# Mutating a minibinder against an S4 domain protein

The target, an RNA-binding S4 domain-containing protein from Thermotogales: MRIDKFLKLSGLIKRRKVSQEMIKAKMVKRNGITLKAGSRISEGDVLEIEFYNKRLKIRVKNLDPKKPEYEVLEETRVWSDSP

The starting design, a 94-residue minibinder: HEEGEELSEEELKGYYQLLGEALEARDYVEAINILRLMGKSELQIKVILHGMLGIPKKDVNRFLKEARKRFASPKERRRIMKLADEENKRLAAQ

Modelled complex:
Amino acid sequence: MRIDKFLKLSGLIKRRKVSQEMIKAKMVKRNGITLKAGSRISEGDVLEIEFYNKRLKIRVKNLDPKKPEYEVLEETRVWSDSP
Amino acid sequence: HEEGEELSEEELKGYYQLLGEALEARDYVEAINILRLMGKSELQIKVILHGMLGIPKKDVNRFLKEARKRFASPKERRRIMKLADEENKRLAAQ
């Protein structure tokens, strides 16, 4: 499965175009390596995703064509939202 | 990115707090220069402001131009770095 499709279908990123731009901007790594446009992923891959307000490390659990699944390995929230 | 701009995870906490405050205030020129000091590229800044935050590309480009002029000042860069250091000290005291 293409990684931009996975990020969209899994719900990690709402819009596929944003996923593509994040990959182009080197904000996504697979197994510690920065991805290129059009990269594909496999079950068991570890993805690191940089958002403006958090960093997320996930493992790909399955590549279901309609709703692929992941497990969160690490989440770093980068500021306090509220008390 | 640049060796002089590499920050530890601990150092980044203060910058992220400043970033959150600037975004809440809609001070996008300040936010861009905070992101620059955190080591973000101009491409990454565009993705954050337009892609993630939904700011129109025309406005993002205008803010980037304004931010570049301000960032050229060593005093402006030191001001933000000092604020981030102060925020890190505050967070460490918690």

The site has two connected parts. Binder helix 3 lays L43, Q44, V47, I48 and M52 across a largely nonpolar patch around target M22, A25, M27, F51 and Y52. Binder helix 1 meets target Y52 and the loop residues V78 and W79. Salt bridges join binder E9 to target R55 and binder K40 to target E50.

All structures and binding outcomes here are computed predictions, with nothing measured experimentally. Each variant adds mutations to the template, meaning the best binder so far.

## Variant 1

Y16→W, K40→N, Q44→K and M52→L span the interface. Y16 rests on target V78 and W79, K40 pairs with target E50, Q44 hydrogen-bonds to the target A25 backbone, and M52 lies against target M22, M27, F51 and Y52.

Predicted binding is far weaker. Binder K44 takes over the salt bridge but loses the backbone bond, W16 trades target W79 for Y52, and L52 keeps only target M22 and Y52. Thinner coverage of the nonpolar patch probably contributes.

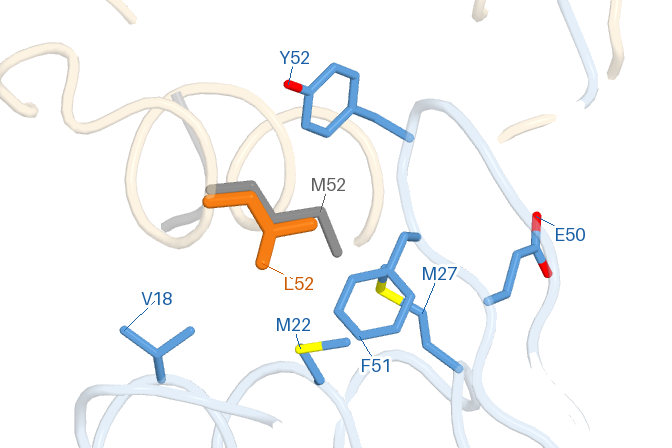
M52→L beside target M22, M27, F51 and Y52, with the old side chain gray, the new one orange and target residues blue. Only one of the repeated predictions is pictured each time, with dashes for its possible hydrogen bonds; only those that persist from model to model count as bonds in the text.

## Variant 2

L12→Q and G20→V alter residues that graze target R55 and W79, respectively, while Q44→L and M52→F alter two that share target M27.

Predicted affinity is much lower, and the binder cannot be placed reliably. Leucine's side chain cannot replace the glutamine's hydrogen bond, which is one possible cause.

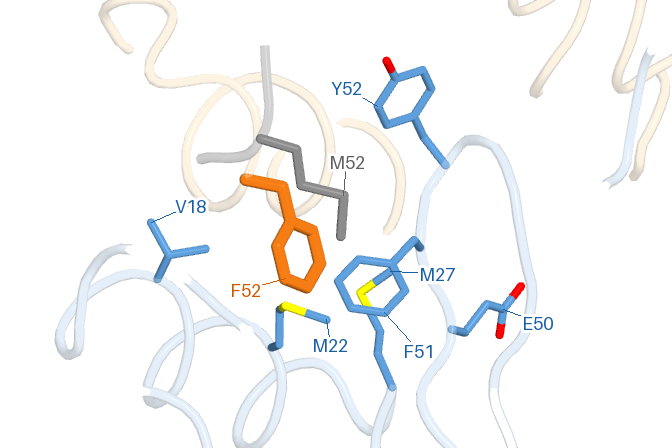
M52→F laid onto the template's pose, near target M22, M27, F51 and Y52.

## Variant 3

This set is E9→L, G20→S, L43→D and M52→Q. On the target, the original residues meet R55, W79 (lightly), K24 and A25, and the nonpolar patch, respectively.

Together they are predicted to impair binding. Binder Q52 hydrogen-bonds to the backbone of target E50 and Y52 but leaves both target methionines. The position 9 salt bridge goes, and D43 scarcely reaches target A25. The new bonds apparently do not repay these losses.

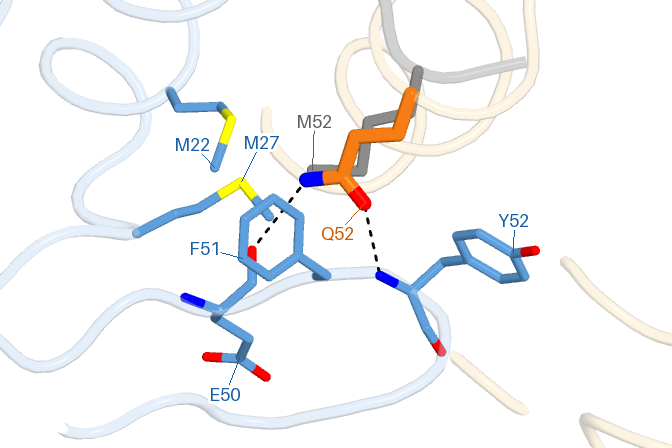
M52→Q with target M22, M27, E50, F51 and Y52.

## Variant 4

E9→Q neutralizes the partner of target R55, while L43→I, Q44→E and M52→S rework the helix 3 face covering target A25, M27 and their neighbors.

The variant is far inferior by the score, with no dependable pose. Serine is probably too short and polar to stand in for methionine, though its effect is not isolated.

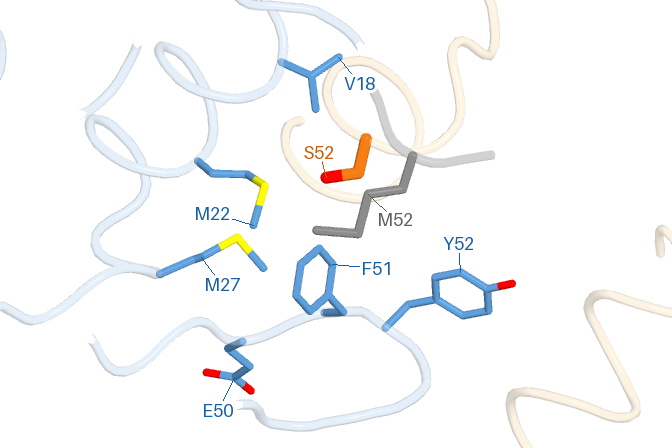
M52→S superimposed on the template's pose, facing target M22, M27, F51 and Y52.

## Variant 5

E9→K, Y16→F and L23→F all fall in helix 1, at the contacts with target R55, the V78 and W79 pair, and Y52, respectively.

Predicted binding is weaker. Binder K9 pairs with target E74 instead, and target W79 loses its contact with position 16 while gaining one with binder F23. These exchanges do not clearly explain the decline.

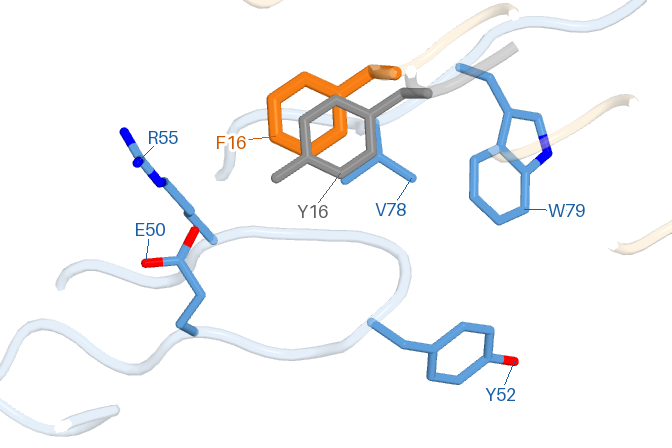
Y16→F near target Y52, V78 and W79.

## Variant 6

Y16→F, at the target's V78 and W79 loop, now comes with K40→R and I48→Y. K40 pairs with target E50, and I48 sits against target M27 and Y52.

The combination is predicted to be very harmful. Binder R40 keeps the salt bridge but approaches the likewise positive target R55. Binder Y48 adds target F51, yet M52 loses target M27, and both F16 and L19 lack contact with target W79. Crowding and charge repulsion may both contribute.

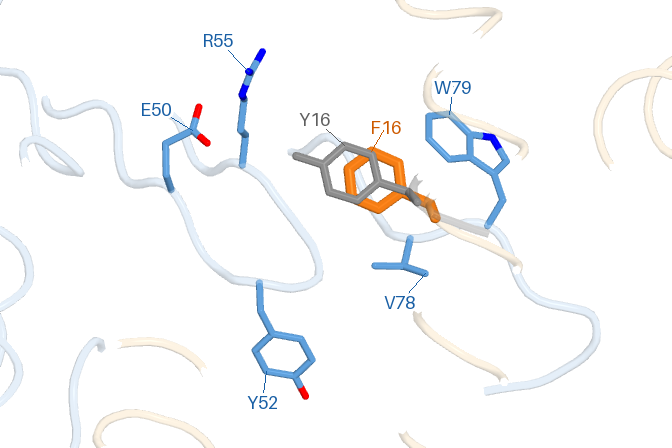
Y16→F with target R55, V78 and W79.

## Variant 7

E9→M replaces the partner of target R55, L43→Y the leucine on target K24 and A25, and L53→M the leucine on target Y52.

Predicted affinity is lower. Binder M9 lies along target R55 and T76, and Y43 gains a hydrogen bond to target E21, but M53 makes no lasting contact. The lost salt bridge and leucine packing may outweigh the gains.

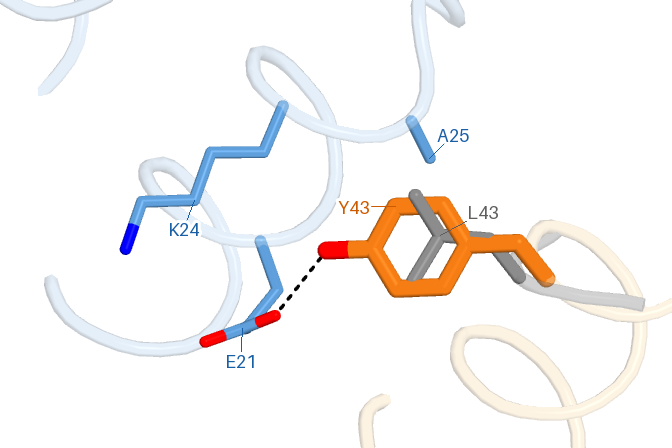
L43→Y beside target E21, K24 and A25.

## Variant 8

Y16→K, K40→L and M52→F change the contacts with the target's W79 loop, E50 and nonpolar patch, respectively. M81→E, in helix 5, replaces a residue with no regular target contact.

Binding is predicted to be much weaker, and no trustworthy complex emerges. Leucine cannot form the salt bridge, but the loss cannot be pinned on one mutation.

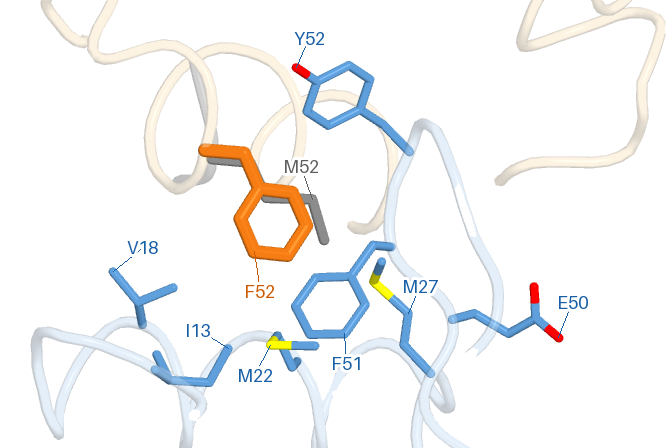
M52→F among target M22, M27, F51 and Y52.

## Variant 9

Q17→I changes a residue that brushes target W79 and S80. L43→F and L53→W enlarge the leucines lying on target K24 and A25 and on target Y52.

By the score, this is far inferior to the template. Both aromatics keep the old partners, while binder I17 has none. Binder L19 loses target W79 and M52 loses target M27, suggesting that extra bulk disturbs packing elsewhere.

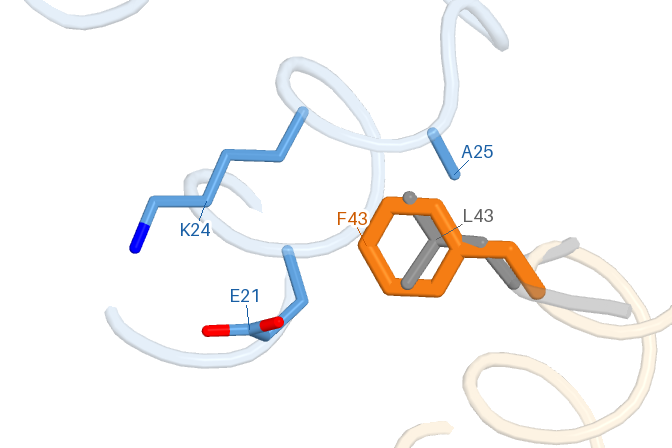
L43→F next to target E21, K24 and A25.

## Variant 10

E9→D, Y16→H and L53→A shrink side chains that touch target R55, the V78 and W79 pair, and Y52, respectively.

They are predicted to impair binding severely. Binder D9 and A53 disengage, H16 holds only target V78, and L19 comes off target W79. The shorter side chains plausibly fail to reach their partners.

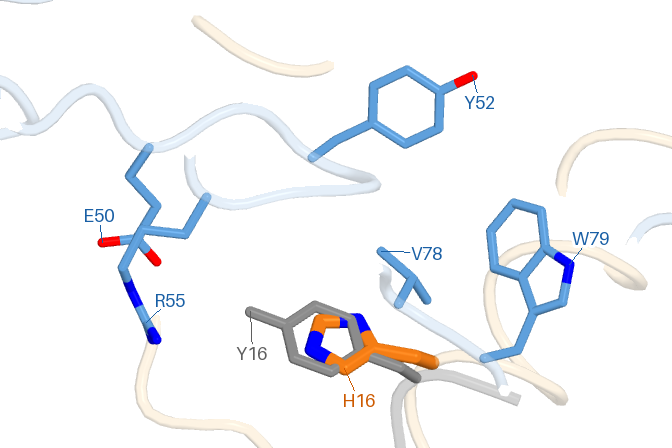
Y16→H near target R55, V78 and W79.

## Variant 11

Y16→L and Q17→G alter the turn facing target W79. They come with L43→F, over target K24 and A25, and I48→A, over target M27 and Y52.

Predicted affinity is far lower, and the binder's placement is uncertain. Glycine may loosen helix 1, and alanine may leave a gap over the patch.

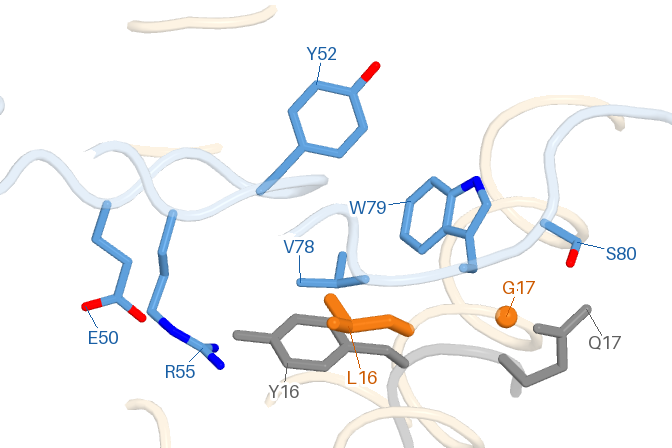
Y16→L and Q17→G laid onto the template's pose, by target V78, W79 and S80.

## Variant 12

The mutations are L23→Y, Q44→M, G51→I and M52→I. L23 touches target Y52, Q44 bonds to target A25, G51 skims target V18 and E21, and M52 covers the patch.

A large loss of binding is predicted, with no reliable pose to inspect. Isoleucine may not fit where glycine lets the helix approach closely.

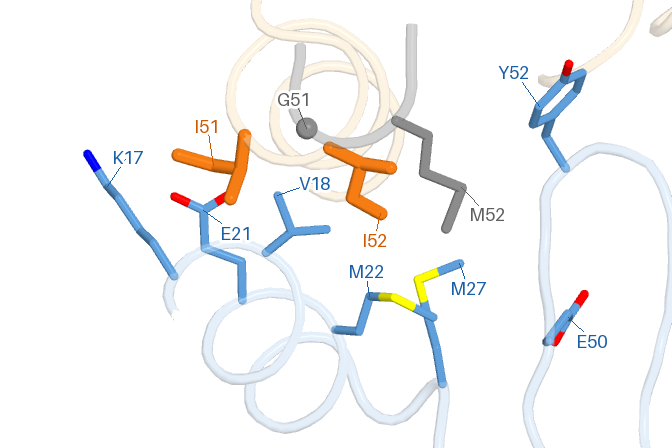
M52→I and G51→I overlaid on the template's pose, near target V18, E21, M22 and Y52.

## Variant 13

Y16→K and Q17→K put positive charges where the binder meets target W79. L43→A trims the residue on target K24 and A25, and M52→F puts a ring at the patch.

Predicted binding is far weaker, and the complex is poorly defined. Every variant carrying M52→F has fared this way, hinting that a rigid ring fits badly, although it never appears alone.

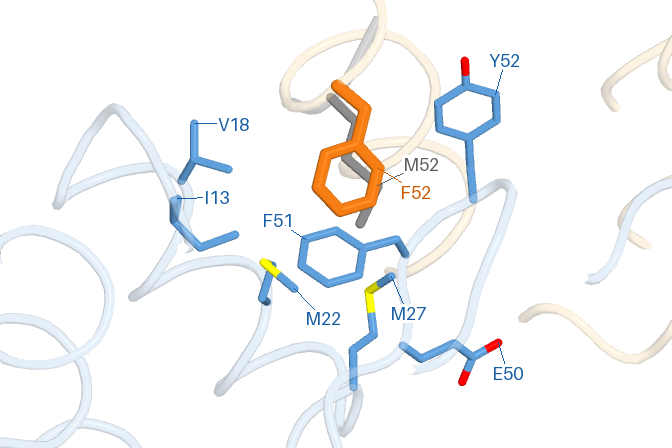
M52→F with target V18, M22, M27, F51 and Y52.

## Variant 14

E9→F, Y16→F and Q17→M make helix 1 less polar where it meets target R55 and the loop from V78 to S80. L53→W enlarges a residue on target Y52.

The set is predicted to be harmful. The binder shifts, bringing F16 against target N53 and V78, and L12 onto that valine. Binder W53 keeps target Y52, but F9 and M17 engage little or nothing. The shift seems costly, since L19, L23 and I48 lose target W79, Y52 and M27, respectively.

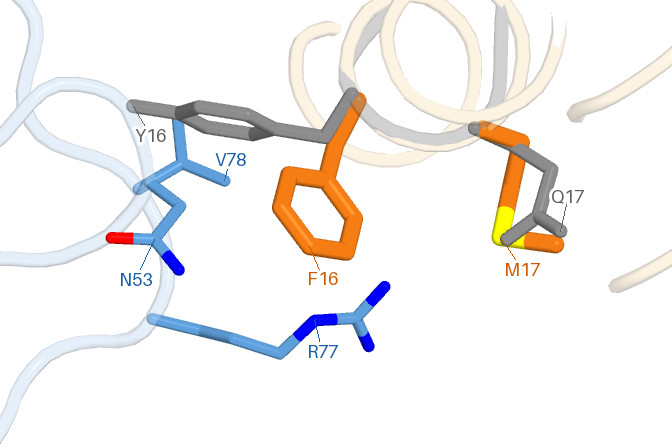
Y16→F and Q17→M near target N53, R77 and V78, with the old binder laid onto the new pose.

## Variant 15

Y16→F and G20→S change residues by target W79, L23→F one on target Y52, and L43→A one on target K24 and A25.

Predicted affinity is lower than the template's. Binder F16 and S20 both contact target W79, F23 keeps target Y52, and A43 hardly reaches target A25. Losses elsewhere may matter more: E9, L19 and M52 let go of target R55, W79 and M27, respectively.

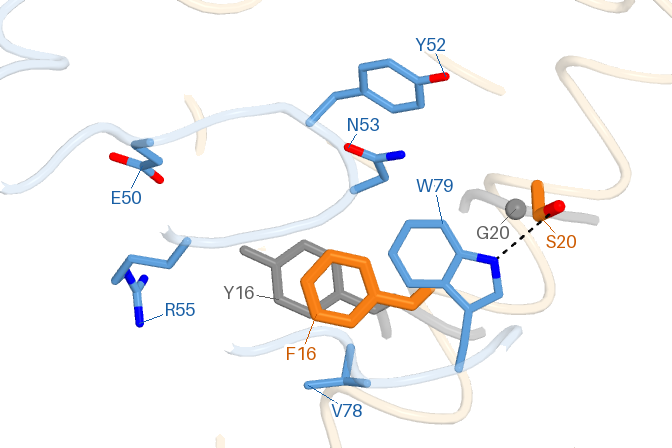
Y16→F and G20→S beside target N53, V78 and W79.

## Variant 16

L23→Y and K40→R modify the partners of target Y52 and E50. V47→Y replaces a valine nestled among target E21, M22 and M27.

The result is far inferior by the score and has no credible pose. Tyrosine is plausibly too large for the valine's niche.

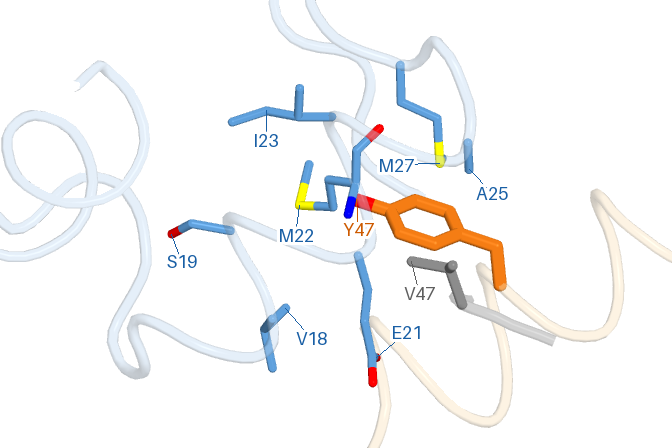
V47→Y placed on the template's pose, among target E21, M22, A25 and M27.

## Variant 17

L19→Y changes a helix 1 residue resting on target W79. Y15→P, in the same helix, and I55→L, in a loop, change residues without a persistent target contact.

Predicted binding is stronger, and this variant becomes the template. Binder Y19 keeps target W79, leans on target Y52 and hydrogen-bonds to its backbone, while L23 gains target W79. Tyrosine's ring and hydroxyl appear to tie the two parts of the site together. Binder P15 and L55 remain out of contact, but could contribute by reshaping the binder.

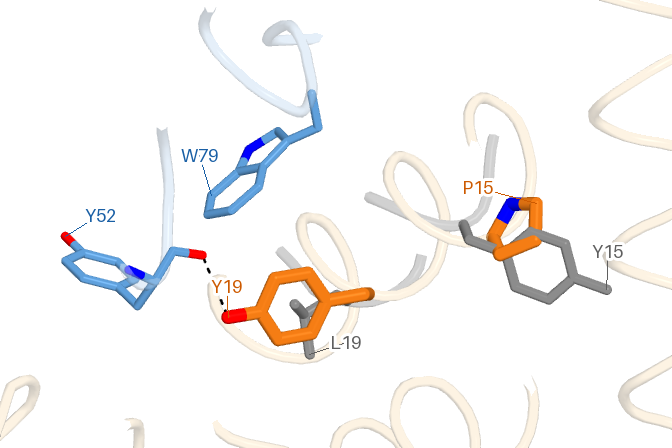
L19→Y and Y15→P with target Y52 and W79.

## Variant 18

The new template receives Y16→F, L23→H, E24→D and Q44→I. Here Y16 touches target V78, L23 touches target Y52 and W79, E24 lies near the similarly charged target D81, and Q44 bonds to the target A25 backbone.

These mutations are predicted to impair binding greatly, leaving no convincing pose. Losing the glutamine's hydrogen bond and setting polar histidine against two aromatics are both possible causes.

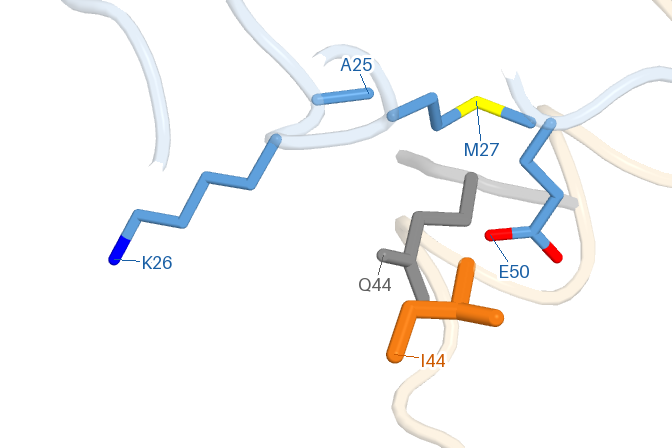
Q44→I laid onto the template's pose, near target A25, K26, M27 and E50.

## Variant 19

L37→Y is in helix 2, L49→F in helix 3, S73→D in a loop and M81→R in helix 5. None of the original residues consistently touches the target.

Predicted affinity is higher, so all four mutations are kept. The new residues also stay off the target, and contacts do not explain the gain. Better support of the binder's own fold is one possibility.

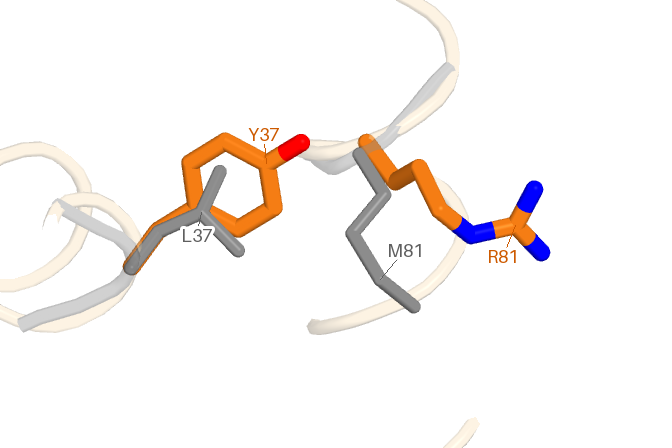
L37→Y and M81→R, with no target residue close enough to draw.

## The final design and what the target wants

Variant 19 is the best overall, far superior to the start by the score. It carries Y15→P, L19→Y, L37→Y, L49→F, I55→L, S73→D and M81→R, and its interface is predicted with confidence.

Its sequence: HEEGEELSEEELKGPYQLYGEALEARDYVEAINILRYMGKSELQIKVIFHGMLGLPKKDVNRFLKEARKRFADPKERRRIRKLADEENKRLAAQ

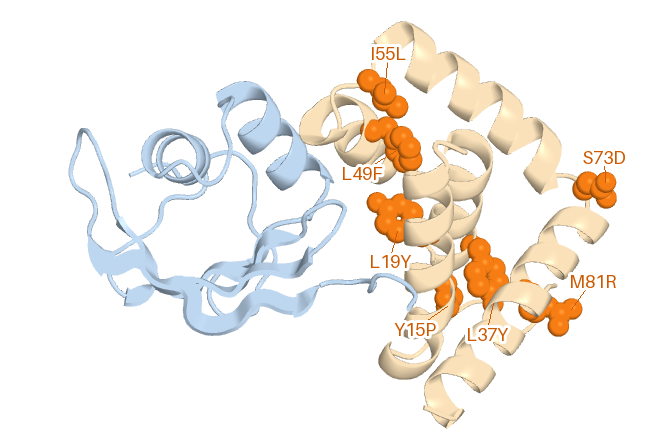
The final complex, with the target pale blue, the binder pale orange and side chains that differ from the start as orange spheres.

The predictions favor a mostly aliphatic helix 3 face: L43 on target K24 and A25, compact V47 and I48 around target M27, L53 on target Y52, and flexible M52 across target M22, M27, F51 and Y52. Binder Q44 adds a hydrogen bond to the target A25 backbone, and K40 a salt bridge to target E50.

On helix 1, they favor Y19, which bonds to the target Y52 backbone while resting on target W79, and nonpolar L23 against both those rings. Binder Y16 covers target V78, and Q17 bonds to the target S80 backbone. The starting salt bridge from binder E9 is absent in the final complex, so it appears dispensable.

The predictions disfavor variants that replace binder Y16, K40, Q44 or M52, or that put aromatics or much smaller residues at the helix 3 packing positions. Because mutations always came in groups, each of these preferences is an inference.